Biochemist: The target is a C-type lectin domain-containing protein from Strongyloidea, possibly just one domain of it: MTVYSTCLAFSVYFGTVANQENFADAEDECMRIGGHLPSISNAFENAAVQNAVQKLLGTNFGGKIIIGYSNLMNKGFTWSDGNPSKYTNWAPGEPVTAVGGVAWMDFLTGWWNTAAPLATSHFICALPSHRINC

The starting design is a 78-residue minibinder: DDDDFDGIPQVRVDFVLRGDTLTVTIYEYDEDGNVLSRTIFHYRVDDDPDTAAEPESVVREALDPDGNPTAVETWTPR

A model of the two together, with the target as the first chain:
């Protein structure tokens, strides 16, 4: 028996292969266009970010991007866009807090790893996502 | 301003849930805002958690500037 329901959400992602920044500078760049580093609330969104990265950046740059998840405030990991989601997709053995307080995603596997706050990588920006009944 | 994301490609992702079916559509645009393609992922959301992110089918359409398909490919991934 199907209960009719509709969950509509969307995100718009922006990126360029030329941009490599640390977490803070990447977030500032995203904020300049009205967005943030991407937040991820479930496995379907994780897959969507992976696919968006591949379409925006290609696969030639080592397979990792900065996502908006960090422990820079020393209060636990939080999303830079304020998303309250507790979903994570850490690779086995992660997070490694001795490495640092920011998260990168391997867009070949979808797993997350910690990285040092000043390490640089590629990134994409997301406009605020809109979720309904998901 | 040449430091903005001006001319940076963009991708839009739509999530639509109807009953047990989640459709995720990814639209790819060029720097001028013309649609290039869309990729449509069909998921069953009440499936085994190990397969929650594995679609039942994927359709990729190359599009002309008016949004009409010029090529269509369909896959059933593992």
């Amino acid at each position: 028996m199907t209960v009719y329901s509709t969950c509509l959400a969307f995100s718009v992602y922006f990126g360029t292969v030329a941009n490599q920044e640390n977490f803070a500078d990447a977030e500032d760049e995203c904020m300049r266009i009205g967005g943030h580093l991407p937040s991820i609330s479930n496995a379907f969104e994780n897959a969507a970010v992976q696919n968006a990265v591949q379409k925006l950046l290609g696969t030639n740059f080592g397979g990792k991007i900065i996502i908006g998840y960090s422990n820079l405030m020393n209060k636990g990991f939080t999303w830079s866009d304020g998303n309250p989601s507790k979903y994570t997709n850490w690779a086995p053995g992660e997070p490694v807090t001795a490495v640092g307080g920011v998260a990168w995603m391997d867009f070949l596997t979808g797993w997350w790893n910690t990285a040092a706050p000043l390490a640089t990588s590629h990134f994409i920006c997301a406009l605020p996502s809109h979720r309904i009944n998901c | 301003d040449d430091d903005d994301f001006d001319g940076i490609p963009q991708v839009r992702v739509d999530f639509v849930l109807r009953g047990d079916t989640l459709t995720v559509t990814i639209y790819e645009y060029d720097e001028d805002g013309n649609v290039l393609s869309r990729t449509i992922f069909h998921y069953r959301v009440d499936d085994d958690p190990d397969t929650a992110a594995e679609p039942e089918s994927v359709v990729r359409e190359a599009l002309d500037p008016d949004g009409n398909p010029t090529a269509v490919e369909t896959w059933t991934p593992r």

Where do they meet?

Structural biologist: The binder's first three strands cover a helical patch that includes the target's F44, A48, N51, A52, K55 and L56, while an early binder loop reaches target T16 and I33. These structures, like every change in binding we discuss, are predictions rather than measurements.

Biochemist: The first trial is R to F at position 18 of the binder. What happens?

Structural biologist: R18, in the first strand, grazes target S5. Predicted binding is about the same, so the edit is dropped. The phenylalanine only brushes target S5 and T6, probably burying too little of its ring to matter.

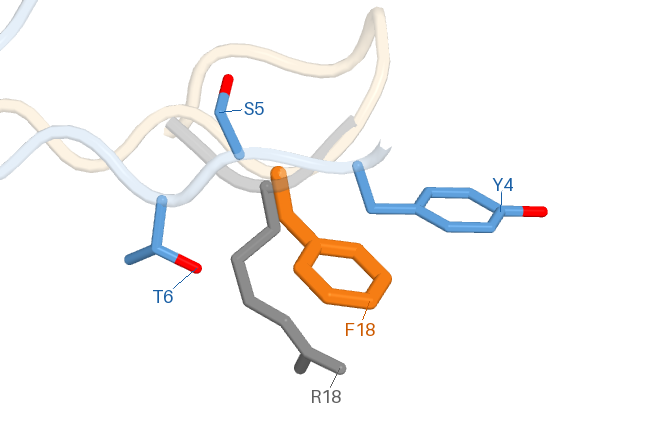
R to F at position 18 near target Y4, S5 and T6, with the old side chain gray, the new one orange and target residues blue. Here and below, any dashes link polar atoms that lie close in one sampled model; the text follows the consensus of the predictions, so the two can differ.

Biochemist: What about V to W at position 11?

Structural biologist: V11, also in the first strand, rests against target A52 and L56. The variant is predicted to bind much worse, and no reliable bound arrangement emerges. The likely trouble is size, since a space that suits valine may not admit an indole ring.

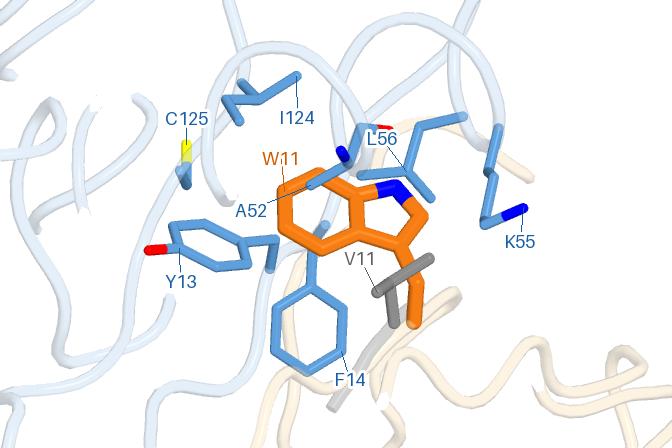
V to W at position 11, overlaid on the earlier pose, with target F14, A52, K55 and L56.

Biochemist: Next come D to A at position 14, L to N at 17, E to R at 28 and A to F at 53.

Structural biologist: In the first strand, D14 skims target F10, and L17 skims target S5 through C7. Second-strand E28 lies against target K55, and loop residue A53 brushes target A43 and F44. The predicted effect is strongly negative, with no dependable placement of the binder. Arginine might repel target K55, but the four edits cannot be separated.

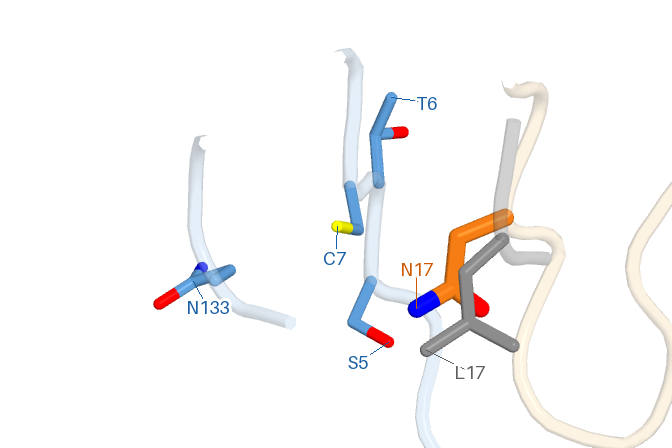
L to N at position 17, overlaid on the earlier pose, with target S5, T6, C7 and N133.

Biochemist: And Q to Y at position 10, V to A at 11, D to H at 14 and V to I at 16?

Structural biologist: All lie in the first strand. V11 sits against target A52 and L56, and the others make light contact: Q10 with target V12 through F14 and L56, D14 with target F10, and V16 with target C7 and L8. The set is computed to be very unfavorable, leaving the complex uncertain. Alanine may underfill the valine's space, though any of the edits could contribute.

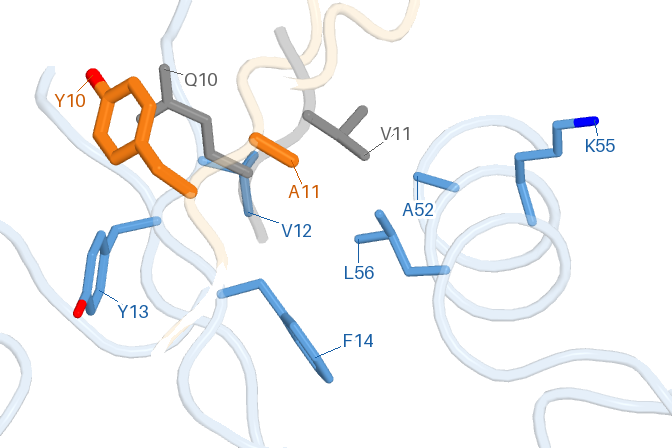
V to A at position 11 and Q to Y at position 10, with target Y13, F14, A52 and L56.

Biochemist: How does R to L at position 12 fare?

Structural biologist: First-strand R12 lightly contacts target F10, S11 and V12. This variant is predicted to bind worse. Leucine settles against target F10, and binder D50 picks up target Y87, so the contacts don't explain the loss.

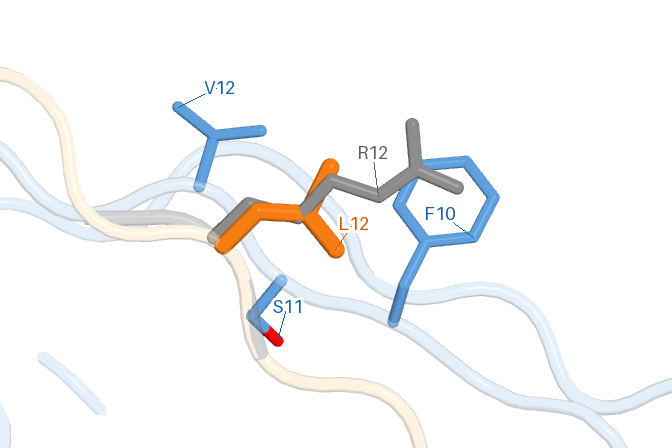
R to L at position 12, with target F10, S11 and V12.

Biochemist: And L to K at position 22?

Structural biologist: L22, in the second strand, leans on target F44. The predicted effect is negative. Lysine still reaches that ring, and binder P49 gains contact with target N42 and a backbone hydrogen bond to target A43, but binder V45 loses the ring. A charge probably sits poorly in this hydrophobic cluster.

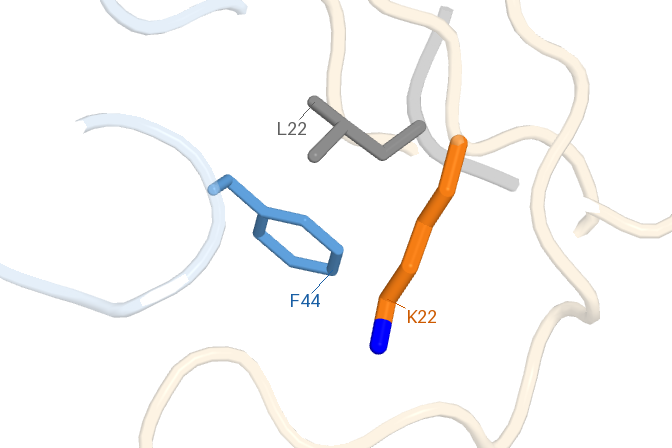
L to K at position 22, with target F44.

Biochemist: What of D to P at position 4, R to M at 12, F to I at 15 and A to K at 52?

Structural biologist: In the binder's loops, D4 has no lasting contact and A52 grazes target F44. R12 skims target F10 through V12, while first-strand F15 presses on target F44, E45 and A48. Predicted binding is much worse, and the binder finds no convincing position. Losing the aromatic ring is a plausible cause, but this trial doesn't isolate it.

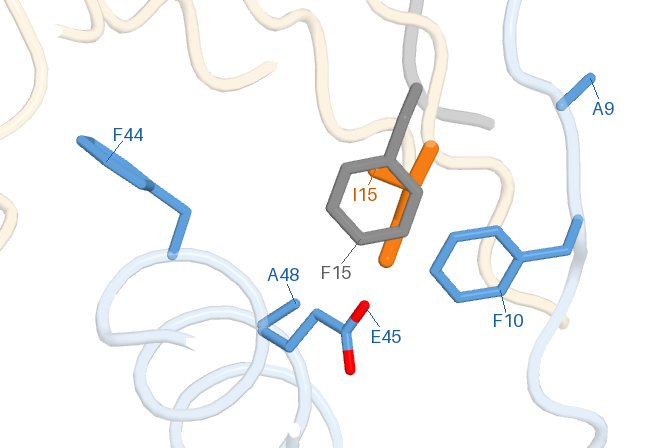
F to I at position 15, with target F10, F44, E45 and A48.

Biochemist: Still on the starting design, what does F to I at position 5 do?

Structural biologist: F5, in the early loop, lies against target I33. The edit is computed to be favorable, and this becomes the best design so far. Isoleucine makes only glancing contact with target V17 and I33. Perhaps a smaller side chain lets the loop settle more easily, but the contacts offer no clear explanation.

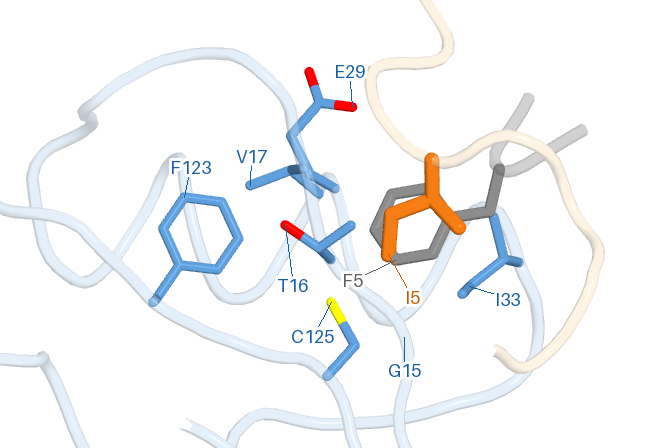
F to I at position 5, with target T16, V17 and I33.

Biochemist: Building on that, what about D to P at position 2?

Structural biologist: D2, in the same loop, has no consistent partner. Predicted binding is essentially unchanged, so aspartate stays. Proline meets target Y13, and binder R18 meets target C134, but contacts near chain ends may be too loose to add much.

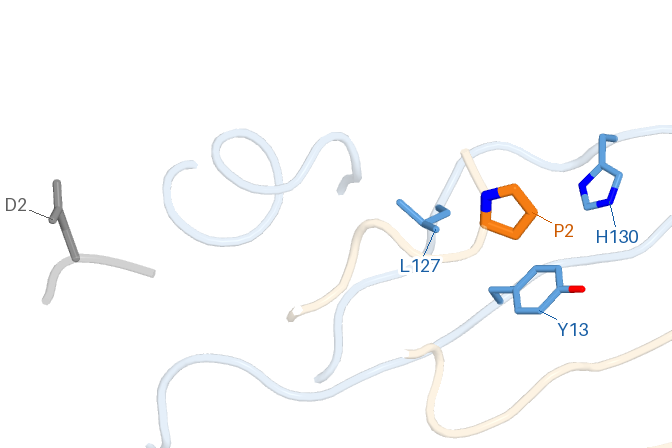
D to P at position 2, with the old binder overlaid on the new pose, near target Y13, L127 and H130.

Biochemist: And A to L at position 52?

Structural biologist: In the best design so far, this loop alanine just reaches target A43. The predicted effect is strongly negative, with no trustworthy complex to inspect. The loop, as it stands, may not accommodate the larger side chain.

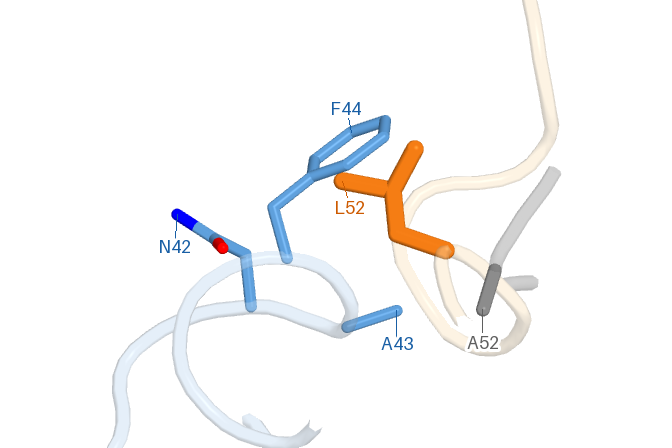
A to L at position 52, overlaid on the earlier pose, with target N42, A43 and F44.

Biochemist: What happens with L to Y at position 22?

Structural biologist: The leucine sits against target F44. With tyrosine, the design is predicted to bind much worse, although that contact persists. Taken with the lysine result, this suggests the position needs a compact, wholly nonpolar side chain.

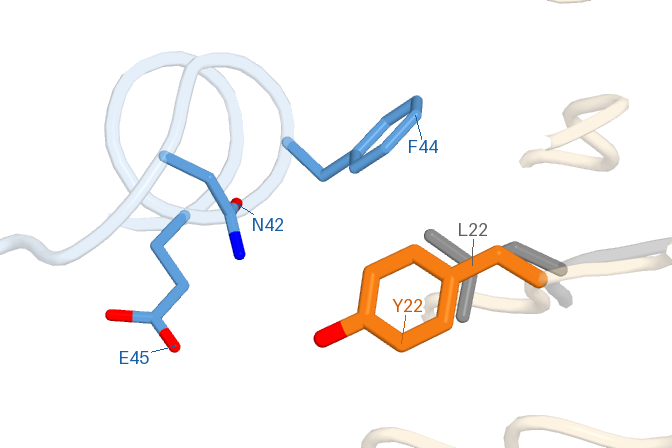
L to Y at position 22, with target N42, F44 and E45.

Biochemist: And F to K at position 15?

Structural biologist: Here F15 forms a backbone hydrogen bond with target F10 and nestles among target F10, E45 and A48. The edit is computed to be highly unfavorable, and no clear binding mode remains. Lysine could in principle pair with the glutamate, but that probably cannot make up for the ring's lost packing.

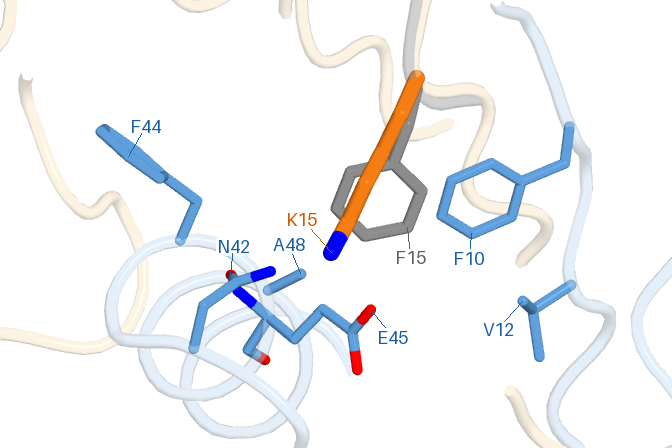
F to K at position 15, overlaid on the earlier pose, with target F10, E45 and A48.

Biochemist: What about F to L at position 15?

Structural biologist: This replaces the same ring among target F10, E45 and A48, and predicted binding is again much worse. Leucine keeps the first two contacts but loses A48, its backbone hydrogen bond moves to target A9, and binder L17 gains target Y4. The strand pairing seems to shift, so the ring's size and shape may matter beyond its hydrophobicity.

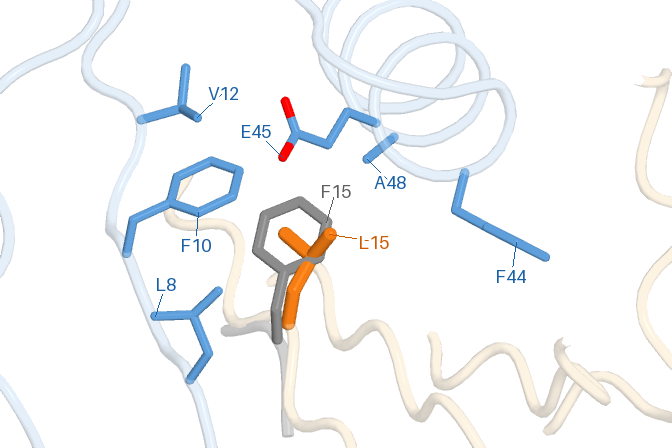
F to L at position 15, with target F10, E45 and A48.

Biochemist: How about R to Q at position 60?

Structural biologist: R60, in the fourth strand, holds its positive charge near target K55. The predicted effect is neutral, and the edit is not kept. Glutamine removes the like-charge pairing and just brushes the lysine, so that repulsion probably costs little.

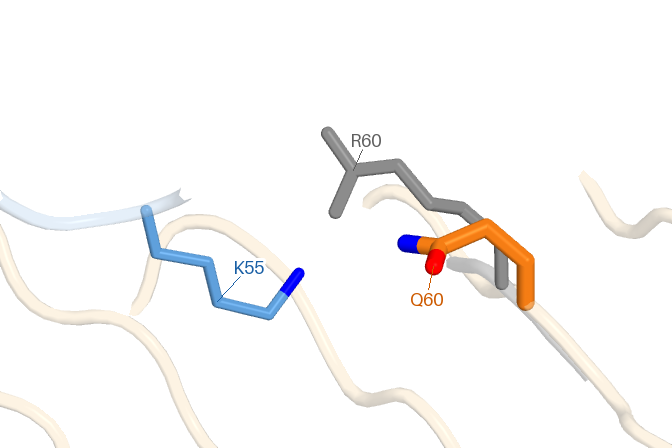
R to Q at position 60, with target K55.

Biochemist: And R to L at position 12, now on the design carrying I5?

Structural biologist: In this background R12 lies against target Y13. The edit is computed to be very unfavorable. Leucine contacts target S11 instead, while binder Q10 takes up the tyrosine. Arginine's long chain and flat, charged tip may suit this aromatic stretch better, which would fit both leucine trials.

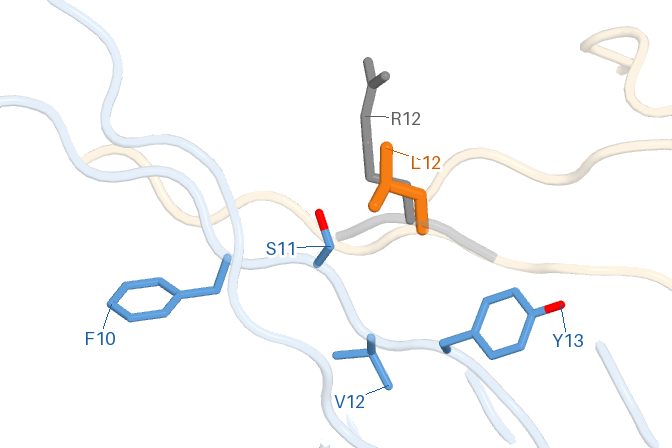
R to L at position 12, with target F10, S11, V12 and Y13.

Biochemist: Next are Q to M at position 10, S to D at 37, A to L at 52 and A to T at 53.

Structural biologist: Q10 has a backbone hydrogen bond to target F14 and touches target L56. Third-strand S37 has no stable contact, and binder A52 and A53 graze target A43 and F44, respectively. The combination is predicted to bind better, and all four edits carry forward.

M10 lies across target Y13, F14, G15 and L127, D37 forms a salt bridge with target K55, and L52 covers target A43, F44 and A47. T53 still only skims target F44. Binder P9 and D50 also gain target T16 and Y87. Added nonpolar packing and charge pairing plausibly help, but no single edit can take the credit. Since L52 alone is strongly unfavorable in the predictions, its effect appears to depend on the accompanying edits.

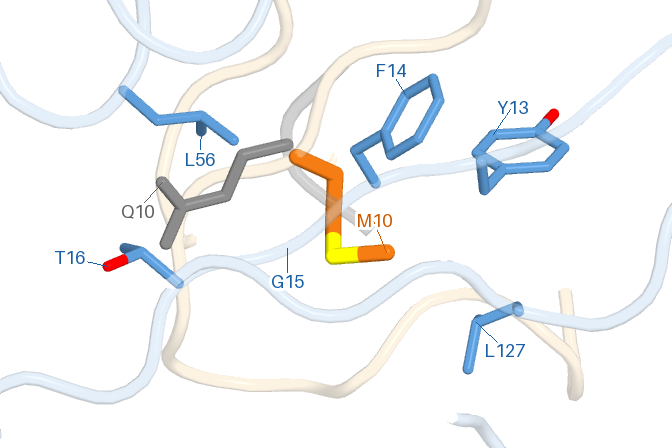
Q to M at position 10, with target Y13, F14, G15 and L127.

Biochemist: From there, what of L to E at position 17, E to Q at 28, L to P at 52 and T to V at 53?

Structural biologist: L17 shares a backbone hydrogen bond with target L8, E28 rests on target K55, L52 covers target A43, F44 and A47, and T53 skims that same F44. The predicted effect is negative. E17 loses the backbone bond and only grazes target S5, and P52 has no lasting contact. Q28 does hydrogen-bond to the backbone of target K55, and V53 meets target A43 and F44, but the lost strand pairing and leucine packing may outweigh those gains.

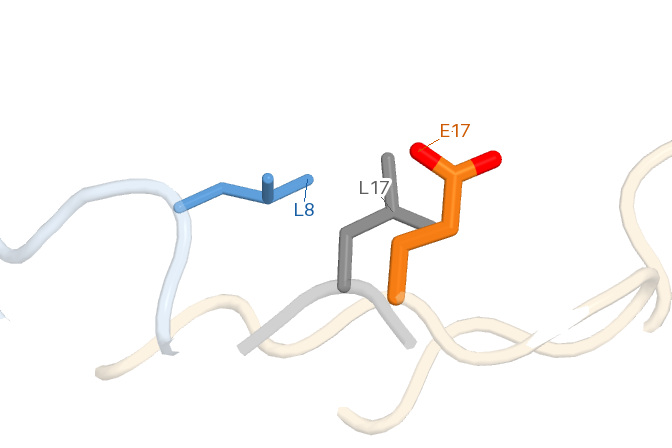
L to E at position 17, with target L8.

Biochemist: And P to D at position 9, E to Q at 28, V to L at 35 and F to K at 41?

Structural biologist: Loop residue P9 touches target T16, E28 touches target K55, and third-strand F41 touches target N51. V35, in a loop, has no regular partner. This variant is predicted to bind much worse. D9 makes a backbone hydrogen bond to target T16 and K41 hydrogen-bonds to target N51, while Q28 only grazes target K55 and L56, and L35 stays unengaged. Binder D14, F15 and V16 lose target I132, E45 and A9, respectively. The new contacts may not repay this disturbance of the first strand, though the responsible edit is unclear.

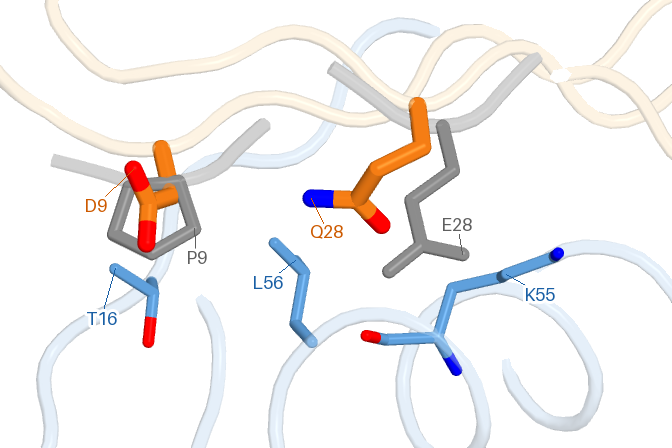
P to D at position 9 and E to Q at position 28, with target T16, K55 and L56.

Biochemist: What does P to L at position 49 do?

Structural biologist: P49, in a loop, makes a backbone hydrogen bond with target A43. The predicted effect is positive, and the edit is kept. Leucine preserves that bond and adds contact with target N42 and F44, although binder P9 and F41 lose target T16 and N51. It probably helps by enclosing target F44 more fully.

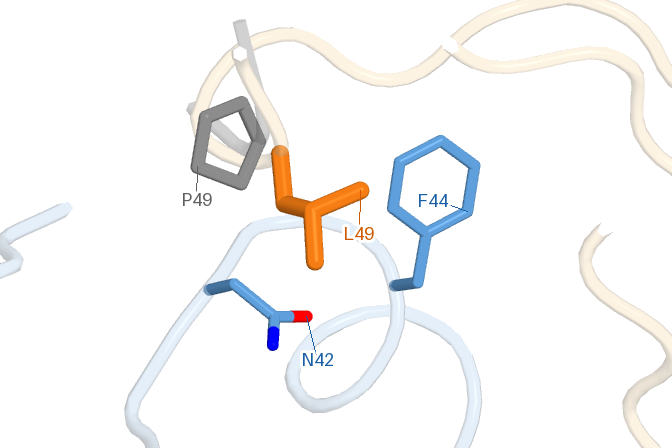
P to L at position 49, with target N42 and F44.

Biochemist: Which design is best overall?

Structural biologist: The one carrying I5, M10, D37, L49, L52 and T53. Its interface is confidently modelled, and it is predicted to bind much better than the start: DDDDIDGIPMVRVDFVLRGDTLTVTIYEYDEDGNVLDRTIFHYRVDDDLDTLTEPESVVREALDPDGNPTAVETWTPR

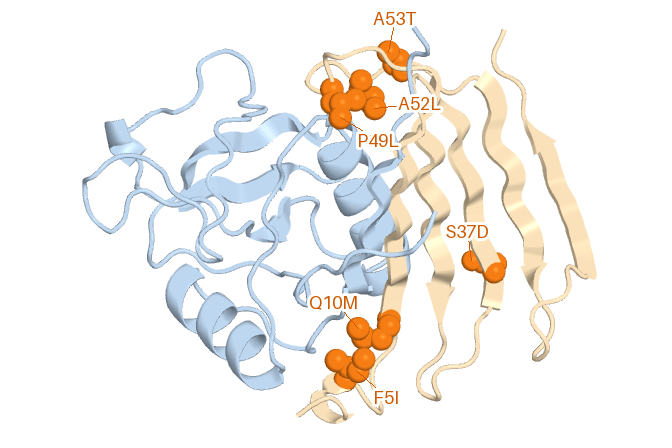
The final complex, with the target pale blue, the binder pale orange and side chains that differ from the start as orange spheres.

Biochemist: So what does this target want from a binder?

Structural biologist: The predictions favor a first strand that pairs with the target's backbone, with binder V11, V13, F15 and L17 hydrogen-bonded to target F14, V12, F10 and L8. Along that binder strand, they prefer a compact valine at 11, arginine at 12 beside target Y13, and a phenylalanine ring at 15. Methionine at 10 adds broad contact, though its support comes only from a combined trial.

They also favor nonpolar cover for target F44, supplied by binder L22, Y43, V45, L49 and, with its accompanying edits, L52. Binder I26 and E28 rest against target K55, but the evidence for tuning charge there is weak.

The predictions argue against bulk at binder position 11, leucine at 12, losing the ring at 15, and charged or large polar side chains at 22. An extra contact is no guarantee of better predicted binding, especially if it comes at the expense of the paired strand or the cluster around target F44.